Designing a nanobody against Jiulongibacter sediminis hypoxanthine phosphoribosyltransferase

The chemical problem at this site was to cover a nonpolar patch of valine, leucine, isoleucine and phenylalanine while accommodating the charged and polar groups around it. The surface belonged to hypoxanthine phosphoribosyltransferase from Jiulongibacter sediminis, and the binder was a nanobody. Every structure and binding outcome here was computed, with nothing measured.

Target sequence: MITIKDKKFVSLIPKDVLESRIEILAQQLNKEFKGKNPLLIGILNGSFMFLSELSKHLDFQCEISFVKVKSYENMHSSGLVTELIGLTENIENRDVIIVEDIVDTGLTLNRILPDFDKKKPNSIKIVTMLFKESAFKGNYRPDFKAFVIDDVFVAGYGLDYNGYGRNLNQIVKVSD

Starting nanobody: EVQLVESGGGLVQAGGSLRLSCVASGITLRSRFTAWYRQPPGNERDWVATIDDDAIQYADSVKGRFTVSRDNAKNTLYLQMNSLEPEDTATYYCWDLLSNIWGQGTLVTVSS

In silico complex, binder last:
Amino acid sequence: MITIKDKKFVSLIPKDVLESRIEILAQQLNKEFKGKNPLLIGILNGSFMFLSELSKHLDFQCEISFVKVKSYENMHSSGLVTELIGLTENIENRDVIIVEDIVDTGLTLNRILPDFDKKKPNSIKIVTMLFKESAFKGNYRPDFKAFVIDDVFVAGYGLDYNGYGRNLNQIVKVSD
Amino acid sequence: EVQLVESGGGLVQAGGSLRLSCVASGITLRSRFTAWYRQPPGNERDWVATIDDDAIQYADSVKGRFTVSRDNAKNTLYLQMNSLEPEDTATYYCWDLLSNIWGQGTLVTVSS
């Protein structure tokens, strides 16, 4: 039982299981991307811990970058204010790997991947730590995933509840 | 209703072998991420092994001695335990990630 702010959480995926599976996922990427010098793009904030652990097990040359998508929370208090960390790399003819902490509805990727496609990369692959398959309704299905989970609220390993819990070393789910 | 029922535990001498079963109902184990855990007396639950369609993984303490398998026709997960040692004494549980359901456990006692 772990408390994050006003809610109680229970362990869902412990550290050892989580990190052992991430290593397997990295070996799948090693087989597919050996010699291709891909660009990994983490989707901030939540992907930071997963991408860090994943990258420790990659054995090919790669570049690592991050993007942060627009937030709607700033639109109501002072007009349209956006926090955007955009892509600074030229991805034309590059192999691109999008790294997500969780894909649930898939709507975030629906908003960003068309813009990446317009820049004519050689390929775009999607790697996610967590996939809520039953909730998915997006246009861009993950190519690689560590775990398929039920449609429950989770935190930890980069995922937050109201800003907290990102630094937990496991995945926890909300307790009833 | 999802249920997982472990069986096959018992008393075994060190160096011996034992095969545990976990029969599932209310879910189909095919394509599931499932695991074996164990709880030694007076200790917390420890991960033993996982299986899904992509990989089988083992905790370092059991590699080379334990083997996980799955019989989809019988909807049953197995744990073959060889070269058993007294420190393998524990209640063994199976677990399904998607449903987050645990079995009742089966006790394994390894005597020296």

Numbering ran sequentially along each chain, without an antibody scheme, and all substitutions were in the binder. Initially, binder Phe33 and Leu97 covered the patch around target Phe147, while Trp47 and CDR2 faced the helix bearing target Val17, Ser20 and Arg21.

The first candidate combined aspartate 54 to valine in CDR2 with leucine 98 to valine in CDR3, and its predicted association was strongly disfavored relative to the start. Position 54 traded a salt bridge with target Arg21 for packing. Leu98 had rested on target Ile149 and Asp150, whereas valine only grazed Val148 and Asp150. Neither change could be blamed individually.

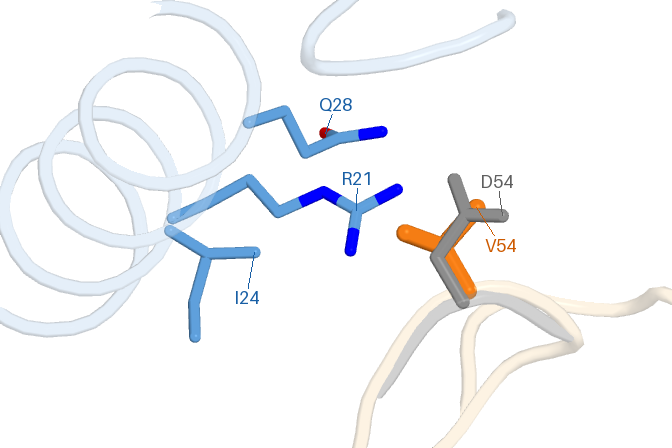
Aspartate 54 to valine near target Arg21, Ile24 and Gln28, with the old side chain gray, the new one orange and target residues blue. Here and below, any dashes link polar atoms that lie close in one sampled model; the description keeps to bonds found in a majority of the models.

With aspartate 54 to valine alone, the binder was predicted to bind about like the start. Valine again lay against target Arg21, so that salt bridge appeared dispensable, perhaps because binder Asp52 also paired with the arginine. The starting design remained the running best.

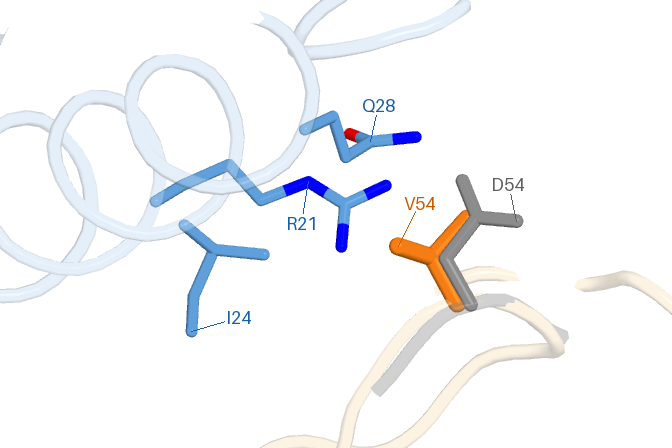
Aspartate 54 to valine beside target Arg21, Ile24 and Gln28.

The variant with threonine 50 to tyrosine in CDR2, together with aspartate 54 to valine, was predicted to bind more favorably than the running best. Threonine had hardly reached target Val17. Tyrosine lay along target Val17, Ser20 and Arg21, hydrogen bonding to Ser20 and the Arg21 backbone, although binder Gln57 lost a hydrogen bond to Ser20. Since Val54 alone was neutral, the gain probably came from tyrosine's broad ring and polar tip. Both substitutions were carried forward.

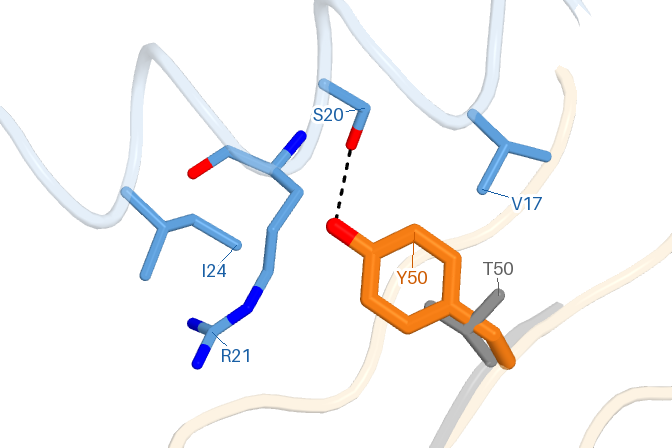
Threonine 50 to tyrosine with target Val17, Ser20, Arg21 and Ile24.

For the candidate carrying arginine 30 to glycine in CDR1 and asparagine 100 to aspartate in CDR3, predicted association was favored over the running best. Position 30 made no lasting contact either way. Asn100 had only brushed target Leu12 and Lys173, while aspartate packed against the leucine and formed a salt bridge with the lysine. Charge pairing was a plausible explanation, though the two effects were not separated. Both were kept.

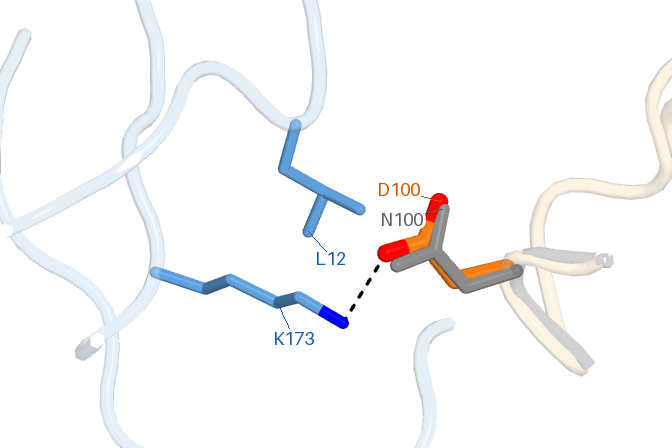
Asparagine 100 to aspartate with target Leu12 and Lys173.

Swapping tyrosine 50 to arginine and aspartate 52 to leucine in CDR2 gave a much weaker predicted binder, with no reliable docked structure. The pair removed the tyrosine's hydrogen-bonding hydroxyl and the acid paired with target Arg21. It also put a positive charge near that arginine, which may have been repulsive.

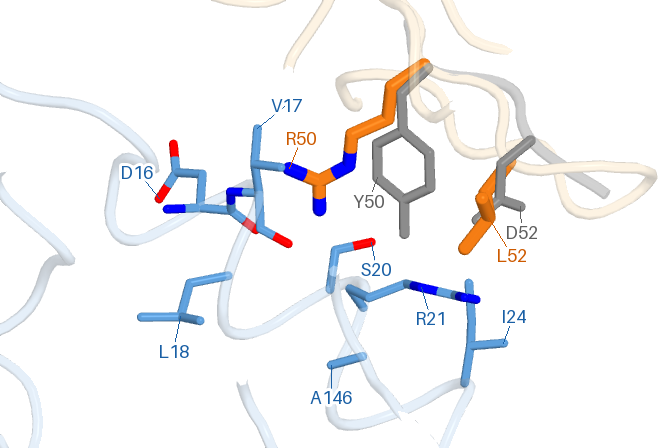
Tyrosine 50 to arginine and aspartate 52 to leucine, overlaid on the earlier pose near target Val17, Ser20 and Arg21.

The variant with aspartate 52 to arginine and aspartate 100 to tryptophan was computed to bind far less favorably, and could not be placed confidently. The aspartates had paired with target Arg21 and Lys173, respectively. Charge reversal, added bulk or both could have been responsible.

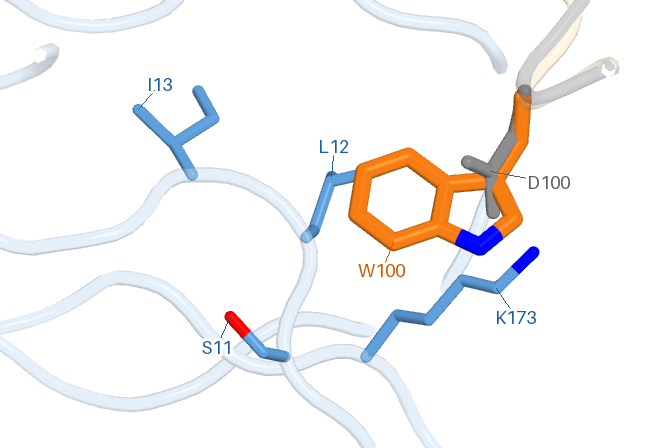
Aspartate 100 to tryptophan, overlaid on the earlier pose near target Leu12 and Lys173.

With aspartate 52 to glutamate and leucine 97 to asparagine, predicted association was heavily disfavored, and the binding geometry was uncertain. Leu97, in CDR3, had nestled among target Leu12, Ile13, Phe147 and Ile149. An amide would be expected to suit those greasy neighbors poorly, but the longer acid facing target Arg21 might also have contributed.

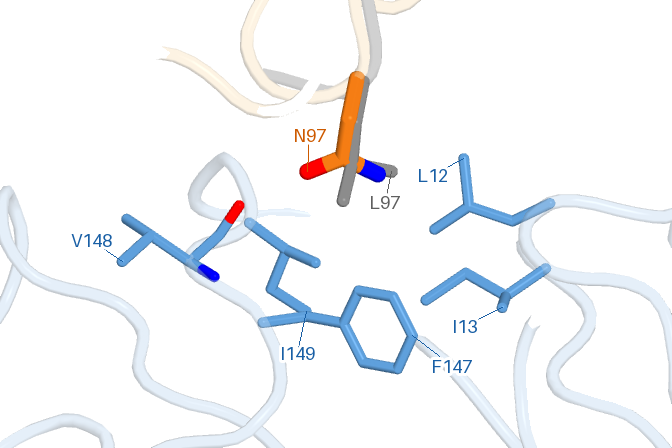
Leucine 97 to asparagine, overlaid on the earlier pose among target Leu12, Ile13, Phe147 and Ile149.

Changing tyrosine 50 to arginine and leucine 97 to serine left the binder far weaker by prediction, again without a trustworthy pose. This took the aromatic ring away from the target helix and put a small polar group at the nonpolar patch, so the individual costs were unknown.

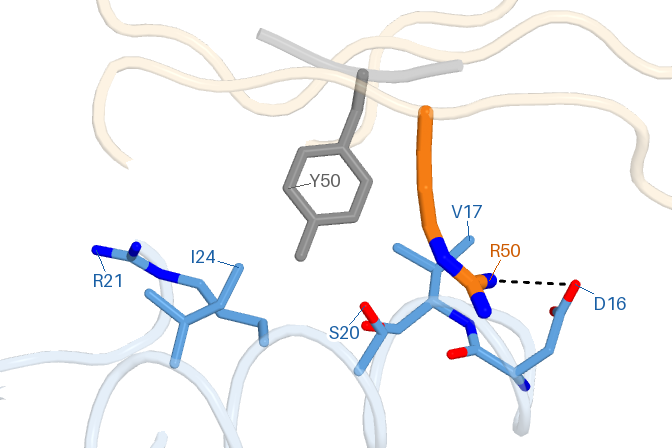
Tyrosine 50 to arginine with target Val17, Ser20 and Arg21.

The candidate with aspartate 52 to serine plus valine 54 to methionine was predicted to bind about as favorably as the running best. Serine gave up the salt bridge and made no steady contact, while position 54 shifted from target Arg21 to Lys145. Binder Trp47, Ala55 and Trp95 gained packing on target Ser20, Arg21 and Leu12, respectively, possibly in compensation. The salt bridge was apparently not essential, but neither substitution was kept.

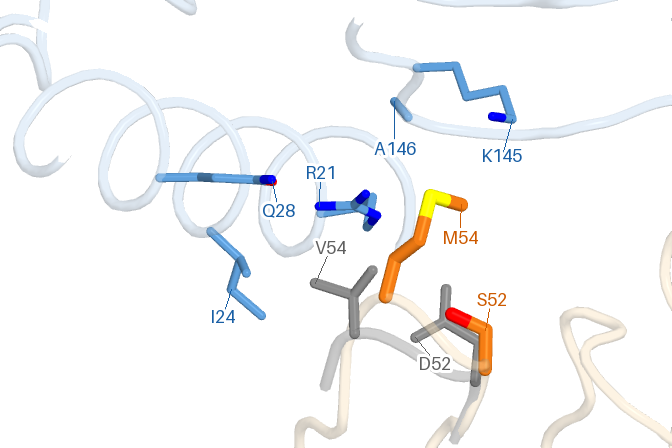
Valine 54 to methionine and aspartate 52 to serine near target Arg21 and Lys145.

For tyrosine 50 to leucine, predicted association was disfavored relative to the running best. Leucine held on to target Val17 but lost the packing on Ser20 and the hydrogen bonds to Ser20 and Arg21. Binder Gln57 picked up a hydrogen bond to the Ser20 backbone, apparently too little to compensate.

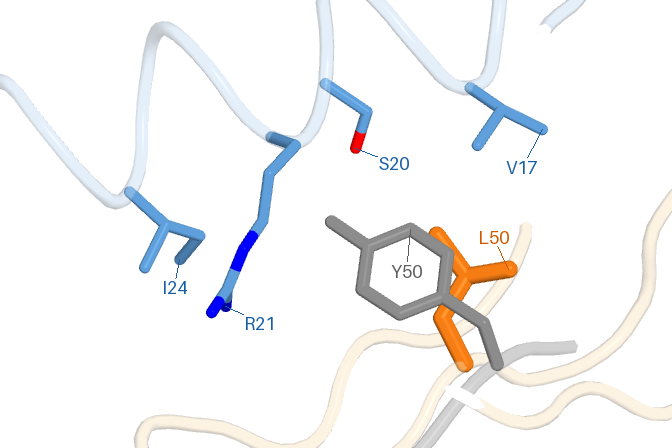
Tyrosine 50 to leucine with target Val17, Ser20 and Arg21.

The candidate with aspartate 52 to glutamine and leucine 97 to valine came out a much weaker predicted binder, with no dependable placement. Glutamine removed the charge facing target Arg21, and valine perhaps reached too little of the patch around target Phe147. Because serine had been tolerated at 52, suspicion fell on Val97, without proof.

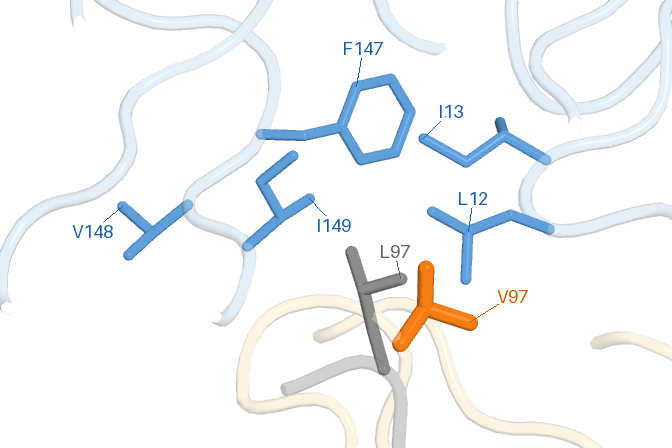
Leucine 97 to valine, overlaid on the earlier pose among target Leu12, Ile13, Phe147 and Ile149.

The leucine 98 to valine variant was computed to bind about as favorably as the running best, and was not retained. Valine kept target Val148 and Asp150 but lost Ile149, while binder Val54 slipped off target Arg21. Val54 was already present, so the pair that had fared badly in the first candidate was tolerated here. The contacts did not explain the difference.

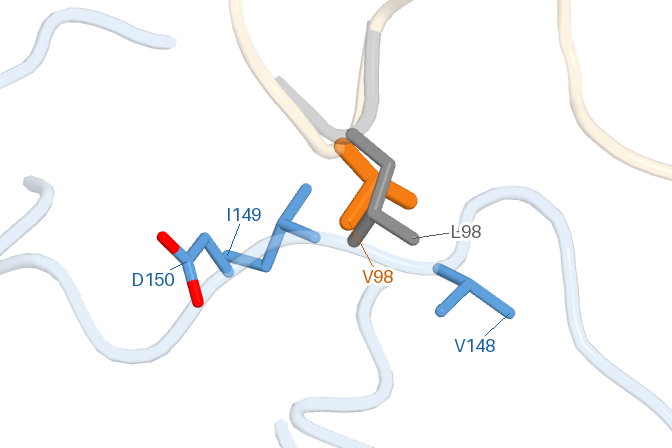
Leucine 98 to valine with target Val148, Ile149 and Asp150.

With tyrosine 50 to threonine and aspartate 52 to glutamate, predicted association was strongly disfavored. Glutamate preserved the salt bridge to target Arg21, but threonine touched only target Val17 and made no hydrogen bonds. Binder Val54 also left Arg21. New packing from binder Phe33, Gln57 and Trp95 did not rescue the pair.

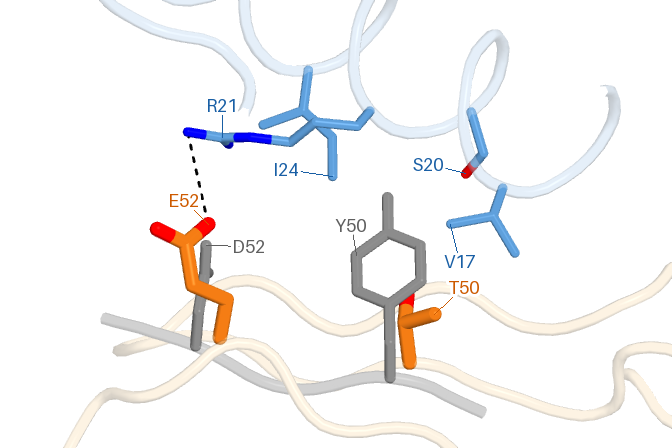
Tyrosine 50 to threonine and aspartate 52 to glutamate near target Val17, Ser20 and Arg21.

Swapping tyrosine 50 to methionine produced a much weaker predicted binder. Like leucine, methionine retained only target Val17, suggesting that nonpolar bulk could not replace the ring and hydroxyl. Its flexibility, or the absence of a compensating Gln57 hydrogen bond from the binder, might explain the larger loss.

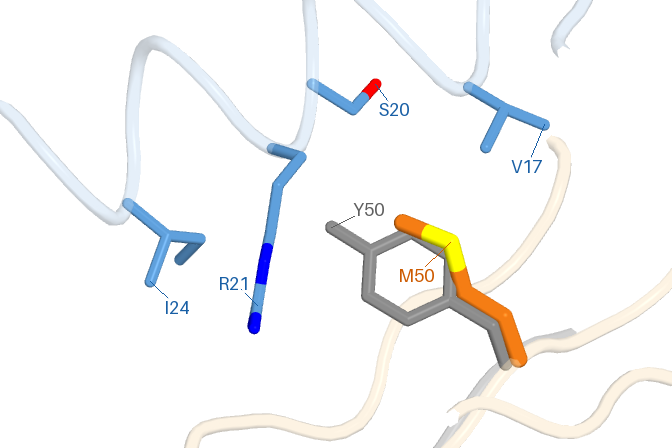
Tyrosine 50 to methionine with target Val17, Ser20 and Arg21.

The aspartate 100 to phenylalanine variant was predicted to bind less favorably than the running best. The ring packed against target Leu12 and Lys173 but could not form the salt bridge. This single substitution supported the idea that the negative charge was useful there.

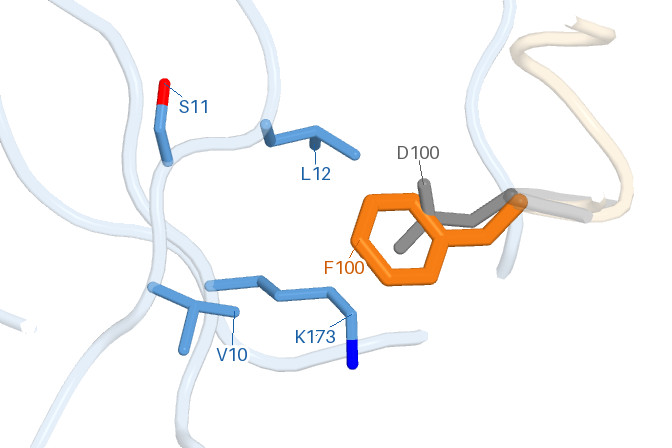
Aspartate 100 to phenylalanine with target Leu12 and Lys173.

For tyrosine 50 to threonine with leucine 98 to arginine, predicted association was disfavored. Arginine found a salt bridge with target Glu133 and kept Val148, while losing Ile149 and Asp150. Threonine only skimmed target Val17, although binder Gln57 gained packing and a backbone hydrogen bond at target Ser20. Losing tyrosine was the likelier cause, leaving the value of Arg98 unresolved.

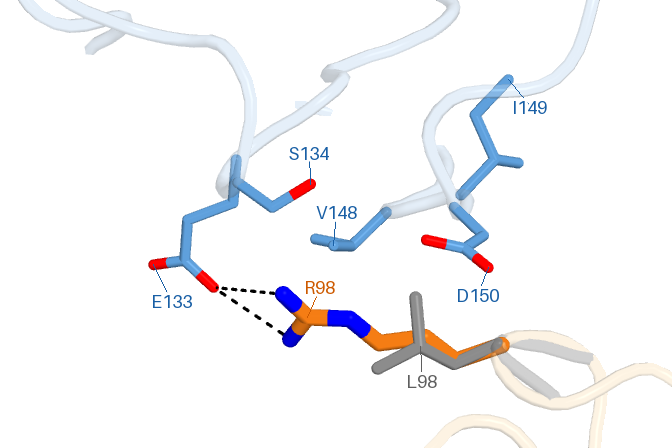
Leucine 98 to arginine with target Glu133, Val148, Ile149 and Asp150.

Changing glutamine 57 to glycine in CDR2 gave a stronger predicted binder, and the substitution was kept. Glutamine had rested on target Ile24, whereas glycine just brushed Ser20. Binder Trp47 gained packing on target Ser20 and binder Ala55 on Arg21, while Val54 lost its Arg21 contact. Removing the side chain may have let its neighbors settle against the helix.

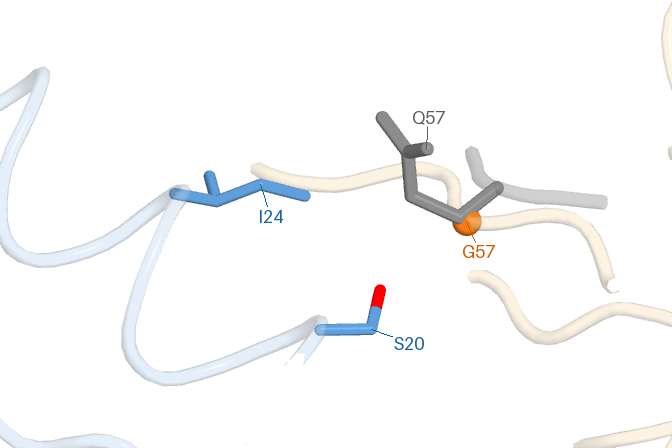
Glutamine 57 to glycine with target Ser20 and Ile24.

That candidate was the overall best, with a confidently modelled interface and far better predicted binding than the start. It carried Gly30, Tyr50, Val54, Gly57 and Asp100.

Final nanobody: EVQLVESGGGLVQAGGSLRLSCVASGITLGSRFTAWYRQPPGNERDWVAYIDDVAIGYADSVKGRFTVSRDNAKNTLYLQMNSLEPEDTATYYCWDLLSDIWGQGTLVTVSS

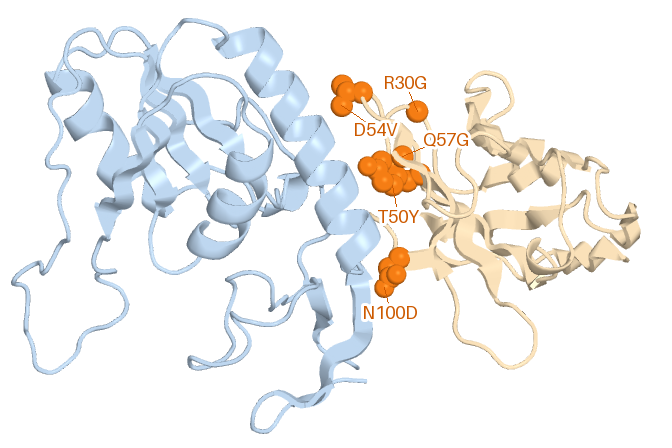
The final complex, with the target pale blue, the binder pale orange and side chains that differ from the start as orange spheres.

The predictions favored tyrosine at binder position 50, packing along the target helix and hydrogen bonding to Ser20 and the Arg21 backbone, with glycine nearby at 57. They also favored aspartate at 100, facing target Lys173. Leucine at 97 appeared to suit the patch of target Leu12, Ile13, Phe147 and Ile149, although it was never replaced alone. Binder Phe33, Tyr37 and Trp47 supplied aromatic packing but went untested. Asp52 paired with target Arg21 without appearing indispensable, and positions 54 and 98 allowed some variation. The predictions argued against aliphatic residues at 50 and an aromatic in place of the acid at 100, and, less certainly, against a shorter or polar side chain at 97 or a positive charge facing target Arg21.